# Substitutions in a minibinder against a Schlafen AlbA-2 domain-containing protein

The target was a bacterial Schlafen AlbA-2 domain-containing protein, and the surface covered by the binder combined loops, strand and helix, with hydrophobic patches set among acidic and basic side chains. The 63-residue binder had two helices joined by a loop. All structures and effects on binding were computed predictions, and none was measured.

Target sequence: MTPELVRELIARGEALTLEFKGEERRQLSENDLVETVVCMANRPTQEMGYVLIGVEDDGRVTGARPRDAGGIDPLRIQALIANRTRPSLSCRVWVVELEGKPVLVIEVPRSCKDLCVRVRV

Starting binder: SRKELLRQYRRRARKVHRDYLDRLIRSGDFDPDEIDPNSDAYIDMAKRIDRAYAYYQYKLKNA

Each design was made from, and compared with, the current lead, initially the starting binder. All substitutions were in the binder.

## Arg10 to His, Arg14 to Lys and Arg23 to Glu

With these three first-helix substitutions, the modelled complex seemed more loosely bound. Arg10 had formed salt bridges with target Glu14 and Glu19 and hydrogen bonds to the backbone of target Ala15 and Leu18; histidine only packed against Glu19. Lys14 kept its predecessor's salt bridge, and position 23 made no steady contact, so the loss of the Arg10 network was the likeliest cause.

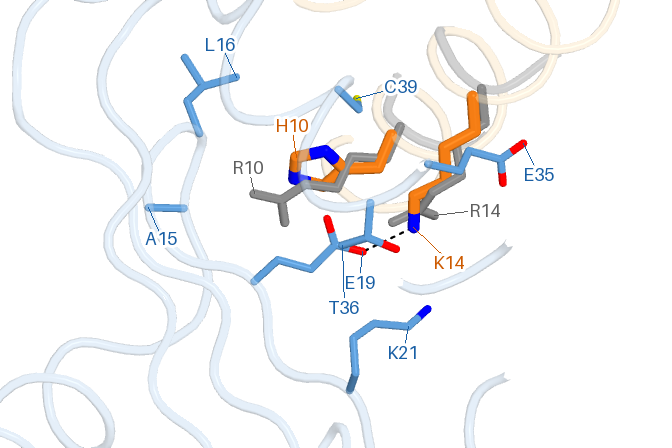
Arg10 to His and Arg14 to Lys near target Ala15, Glu19 and Glu35, with old side chains gray, new ones orange and target residues blue. Throughout, dashed lines are the polar contacts of just the one model drawn; a bond that most other predictions lack is treated as absent in the text.

## Ile25 to Lys

This first-helix substitution was predicted to be neutral for binding. Ile25 had only grazed target Arg120, and lysine found no steady partner, suggesting that little was at stake.

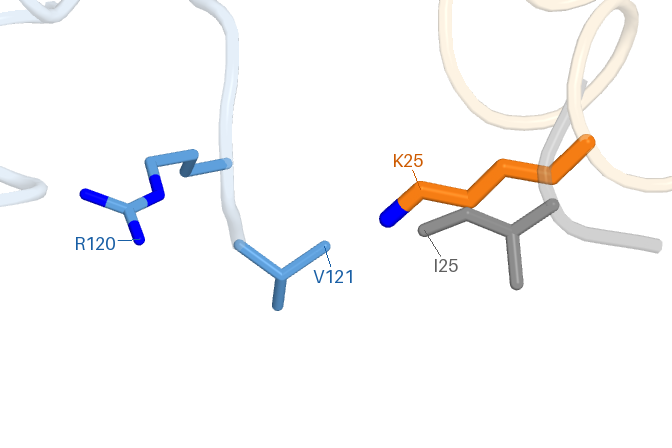
Ile25 to Lys near target Arg120 and Val121.

## Arg10 to Glu and His17 to Arg

Predicted binding deteriorated sharply with this first-helix pair. Glu10 replaced the arginine network with a negative charge beside target Glu19, and the binder shifted. Arg17 reached target Asn42 and Leu115 but lacked the histidine's packing on target Val38. Charge repulsion probably contributed, although neither substitution was isolated.

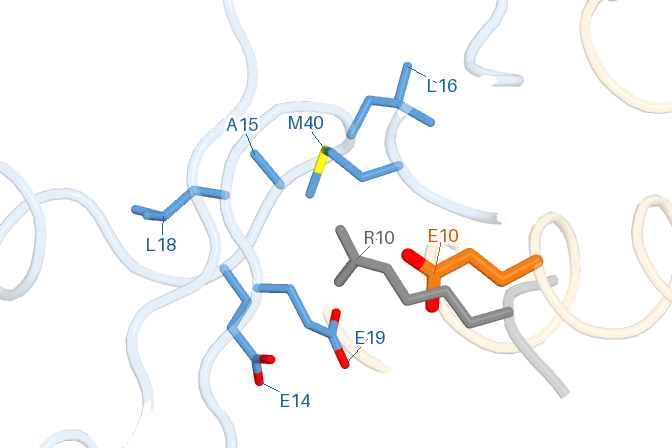
Arg10 to Glu near target Glu14, Ala15 and Glu19.

## Tyr9 to Phe and Arg18 to Asp

The computed call for this first-helix pair was that binding was far down. Phe9 still packed on target Leu16. Asp18 gained a salt bridge with target Arg118 but turned the one with target Glu35 into a like-charge encounter. That reversal was a plausible cause, though the missing tyrosine hydroxyl could also have mattered.

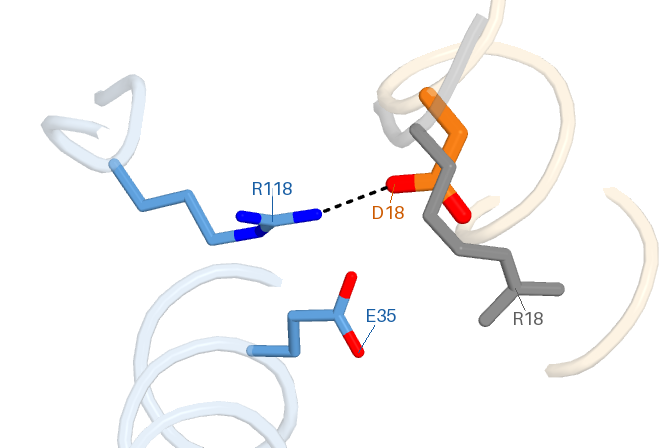
Arg18 to Asp with target Glu35 and Arg118.

## Leu6 to Met, Phe30 to Tyr and Pro37 to Lys

The predicted consequence of these substitutions for complex formation was a loss. In the first helix, Met6 lacked the leucine's contact with target Leu16, and binder Tyr53 in the second helix also lost touch with that residue. In the loop, Tyr30 gained a backbone hydrogen bond to target Arg120 and Lys37 a salt bridge with target Asp114. Poorer coverage of Leu16, or the loss of a loop-stiffening proline, may have outweighed these additions.

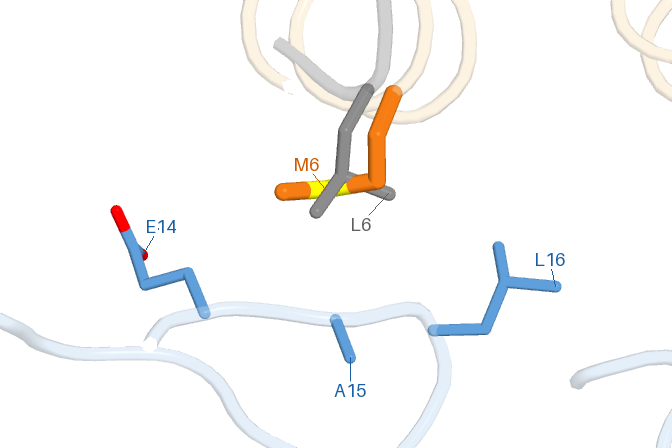
Leu6 to Met near target Glu14, Ala15 and Leu16.

## Met45 to Thr and Tyr56 to Leu

The design with this second-helix pair was predicted to bind worse than the current lead. Thr45 retained the methionine's contact with target Leu115 but not with Val117, and Leu56 lost the tyrosine's packing on target Leu16. The smaller side chains apparently covered less hydrophobic surface, although their separate effects were unknown.

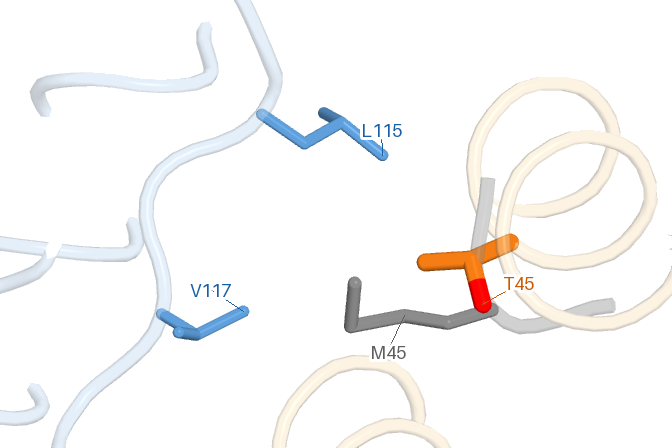
Met45 to Thr near target Leu115 and Val117.

## Met45 to Val, Tyr53 to Leu and Tyr56 to Pro

With these second-helix substitutions, the predicted complex seemed far more loosely bound. Val45 only brushed target Leu115, and the tyrosines' packing on target Leu16 and Pro44 disappeared. Proline may also have distorted the helix. New contacts from neighbouring binder residues evidently did not compensate.

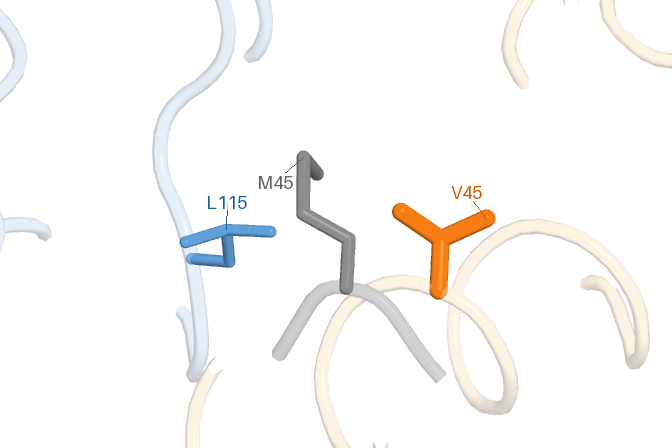
Met45 to Val near target Leu115, with the old binder laid onto the new pose.

## Glu34 to His and Ile35 to Val

This loop pair was a predicted gain for binding. Position 34 had no steady target contact before or after, and Val35 packed on target Arg86 and Val117 as isoleucine had. The contacts therefore did not explain the gain. Both substitutions were carried forward in the new lead.

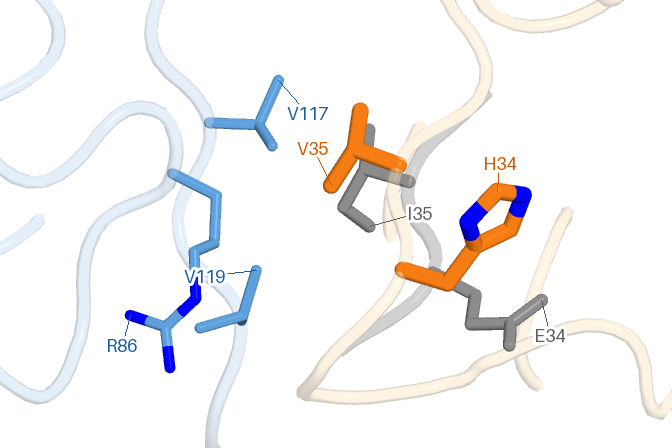
Glu34 to His and Ile35 to Val near target Arg86, Val117 and Val119.

## Arg7 to Lys

Predicted binding held steady with this first-helix substitution. Lysine preserved both the packing and the salt bridge with target Asp57, suggesting that either positive side chain could serve. The lead kept Arg7.

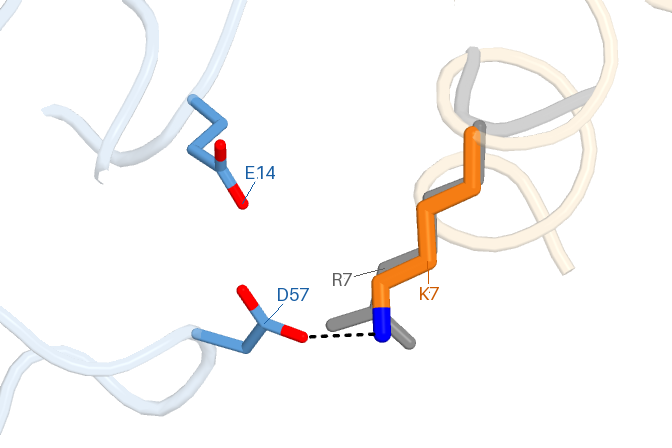
Arg7 to Lys near target Glu14 and Asp57.

## Phe30 to Tyr

For this loop substitution alone, the computed call was that binding was up. Phenylalanine had packed on target Val119, whereas tyrosine packed on target Arg120 and hydrogen-bonded to its backbone. Binder Leu21 and Ile25 also gained packing on target Arg118 and Arg120, respectively. The hydroxyl probably anchored this edge of the interface, which suggested that the earlier loss involving Tyr30 came from the accompanying substitutions. Tyr30 joined the lead.

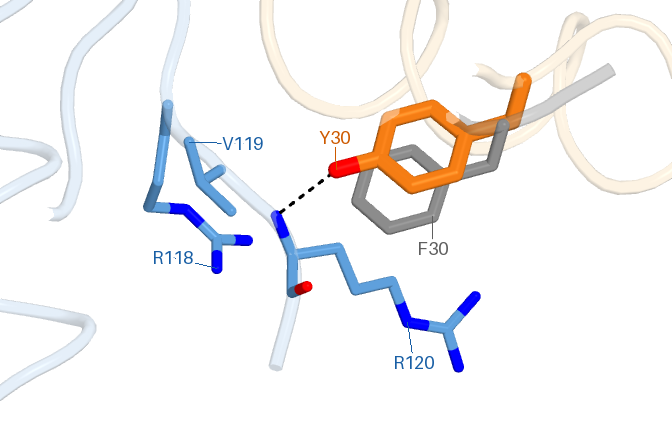
Phe30 to Tyr near target Arg118, Val119 and Arg120.

## Ala13 to Gln, Arg14 to Leu and Asp36 to Asn

The modelled effect of these substitutions on complex formation was a gain. In the first helix, Gln13 packed on target Cys39 and hydrogen-bonded to its backbone, where alanine had hardly reached. Leu14 kept the packing on target Glu35 and Cys39, giving up a salt bridge with target Glu19 but removing a positive charge near target Lys21. Loop position 36 made no steady contact. Either helix substitution could have helped, and all three were carried forward.

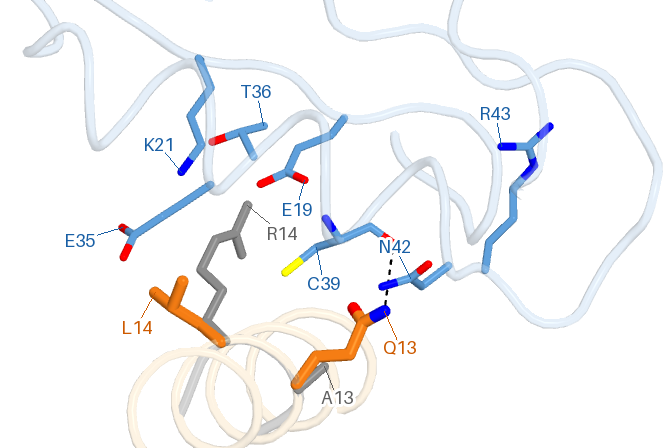
Ala13 to Gln and Arg14 to Leu near target Glu19, Lys21, Glu35 and Cys39.

## Arg48 to Gly

This second-helix variant was expected to bind about as well as the current lead. Neither residue contacted the target steadily, and contacts elsewhere were exchanged with no apparent net effect. It was not retained.

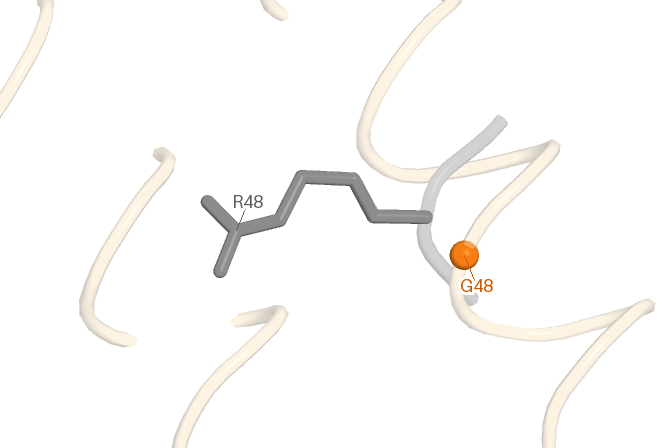
Arg48 to Gly, with no target residue close enough to be drawn.

## Arg7 to Lys and Tyr53 to Phe

With one substitution in each helix, the modelled complex seemed more loosely bound. Lys7 kept the salt bridge with target Asp57 but not the one that Arg7 also made with target Glu14 in this lead. Phe53 packed on target Leu16 and Pro44 as tyrosine had. Since Lys7 had been neutral before, the missing hydroxyl was a suspect, but the changed lead left the attribution uncertain.

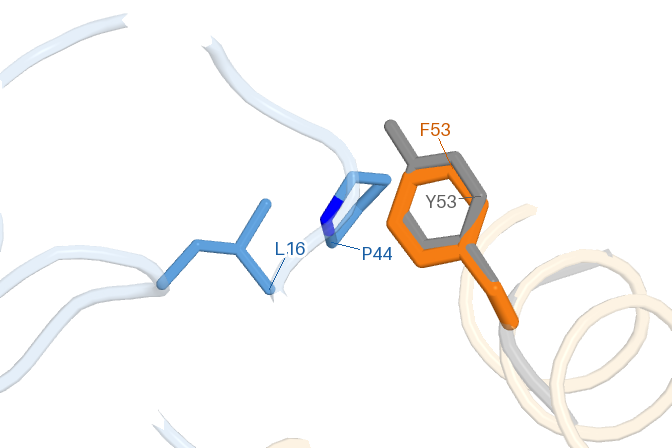
Tyr53 to Phe near target Leu16 and Pro44.

## Tyr9 to Met

This first-helix substitution was a large predicted loss for binding. Methionine still packed on target Leu16, but binder Gln13 lost its hydrogen bond to target Cys39, and binder His17 moved from target Val38 and Asn42 toward Val117 and Arg118. Tyrosine may have helped seat the helix, although similar rearrangements occurred in neutral designs, so the contacts explained the loss only in part.

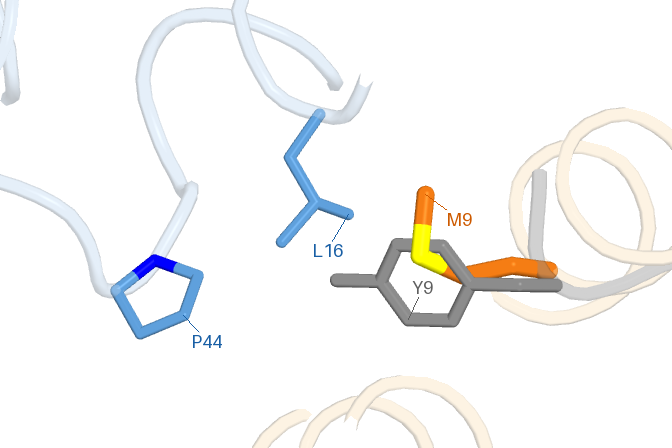
Tyr9 to Met near target Leu16 and Pro44.

## Tyr9 to Met, Arg10 to Gln and Leu14 to Asn

Predicted binding deteriorated greatly with these first-helix substitutions. The binder shifted, and Met9 lost contact with target Leu16. Gln10 hydrogen-bonded to target Glu19 but, being uncharged, could not replace the arginine's salt bridges. Asn14 lost the leucine's packing on target Cys39. Met9 alone had already caused a large predicted loss, so the share of the other two was unclear.

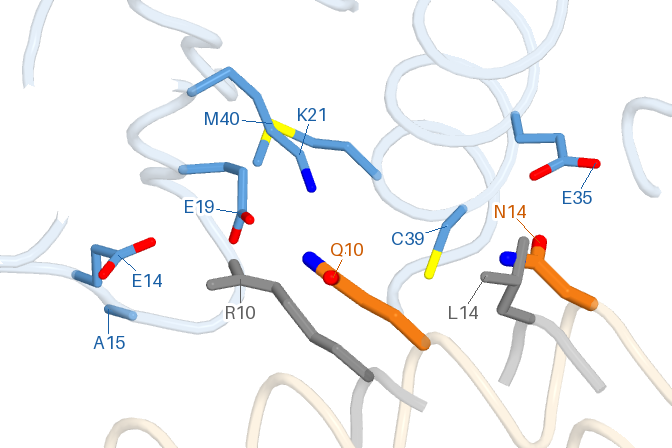
Arg10 to Gln and Leu14 to Asn near target Glu14, Glu19, Glu35 and Cys39.

## Gln13 to Lys, Met45 to Leu and Gln57 to Glu

The computed call for these substitutions was that binding was flat. Lys13 kept the contacts with target Cys39 and added a backbone hydrogen bond to target Asn42. In the second helix, Leu45 lost the packing on target Leu115 and Val117, while Glu57 gained contact with target Leu16 and binder Tyr56 lost it. Gains and losses may have cancelled, and the lead was unchanged.

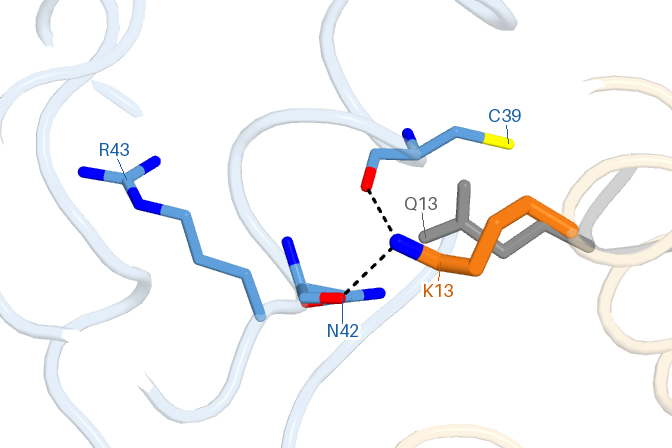
Gln13 to Lys near target Cys39, Asn42 and Arg43.

## Leu21 to Ala, Tyr30 to Phe and Tyr42 to Glu

The predicted result for complex formation was a large loss. Ala21, in the first helix, scarcely reached target Arg118, on which leucine had packed. Phe30 gave up the loop's hydrogen bond to target Arg120, and Glu42, in the second helix, lost both packing and a backbone hydrogen bond at target Leu115. All three thinned contact with the same target segment, probably to combined effect.

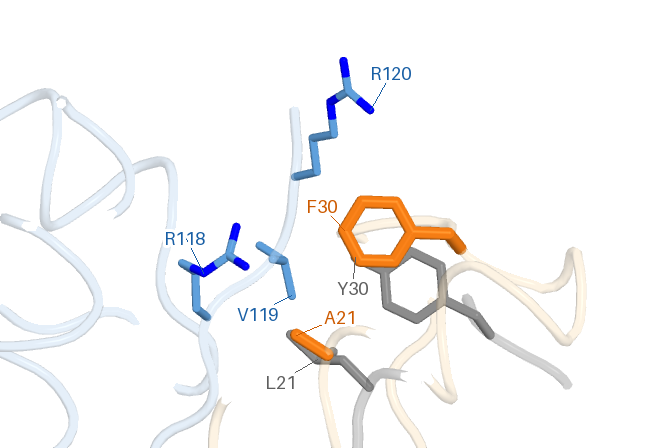
Leu21 to Ala and Tyr30 to Phe near target Arg118, Val119 and Arg120.

## Gln13 to Arg

This first-helix variant was predicted to roughly match the current lead in binding. Arginine kept the packing on target Cys39 and traded the backbone hydrogen bond for a salt bridge with target Glu19, apparently an even exchange. The lead kept Gln13.

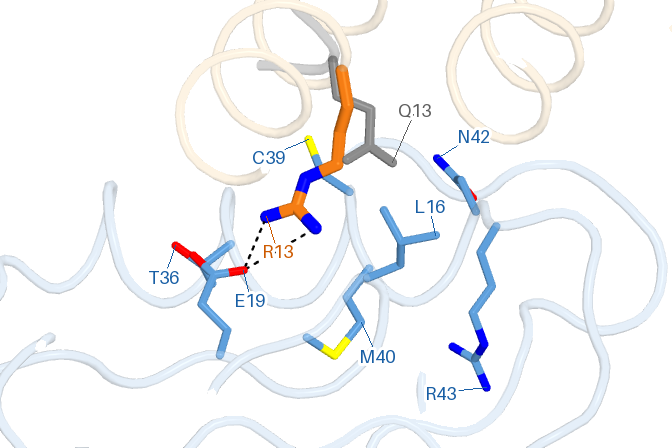
Gln13 to Arg near target Glu19, Cys39 and Asn42.

## Arg10 to Ala and Leu14 to Ile

With this first-helix pair, the complex was predicted to be far more loosely bound. The binder could not be placed reliably, so no new contacts could be assigned. Alanine could not have sustained the arginine's network with target Glu14, Ala15 and Glu19, the likeliest cause, although isoleucine may also have fitted poorly against target Glu35 and Cys39.

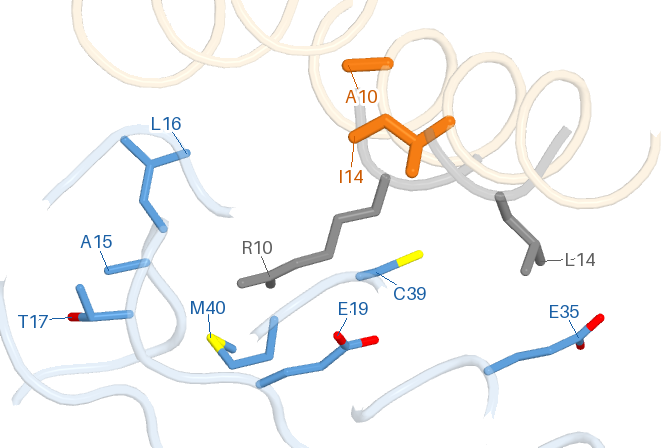
Arg10 to Ala and Leu14 to Ile, laid onto the earlier design's pose, near target Ala15, Glu19, Glu35 and Cys39.

## The final design and what the target favored

The best design overall carried Ala13 to Gln, Arg14 to Leu, Phe30 to Tyr, Glu34 to His, Ile35 to Val and Asp36 to Asn. Its interface was modelled with confidence, and it was predicted to bind far better than the starting binder.

Final binder: SRKELLRQYRRRQLKVHRDYLDRLIRSGDYDPDHVNPNSDAYIDMAKRIDRAYAYYQYKLKNA

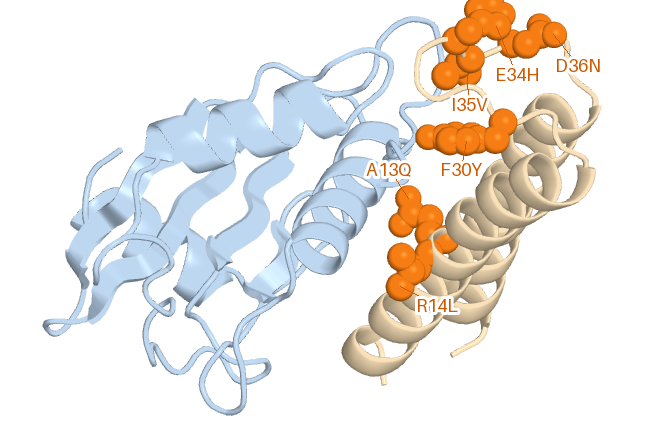
The whole final complex, with the target pale blue, the binder pale orange and side chains that differ from the start as orange spheres.

The predictions favored positive side chains along the binder's first helix: Arg10 against target Glu14 and Glu19, Arg18 against target Glu35, and arginine or lysine at position 7 against target Asp57. Every design replacing Arg10 fared worse, though always with other substitutions. Near target Cys39, the predictions favored leucine at binder position 14 together with a long polar residue at 13, where glutamine, lysine and arginine all appeared acceptable.

They also favored tyrosines at binder positions 9 and 53 over target Leu16, and at 30 and 42, where they hydrogen-bonded to the backbone of target Arg120 and Leu115. Single substitutions supported this for positions 9 and 30, while binder positions 25 and 48 appeared tolerant. The predictions argued against acidic residues facing target Glu19 or Glu35, proline in the second helix, and shrinking several hydrophobic contacts at once.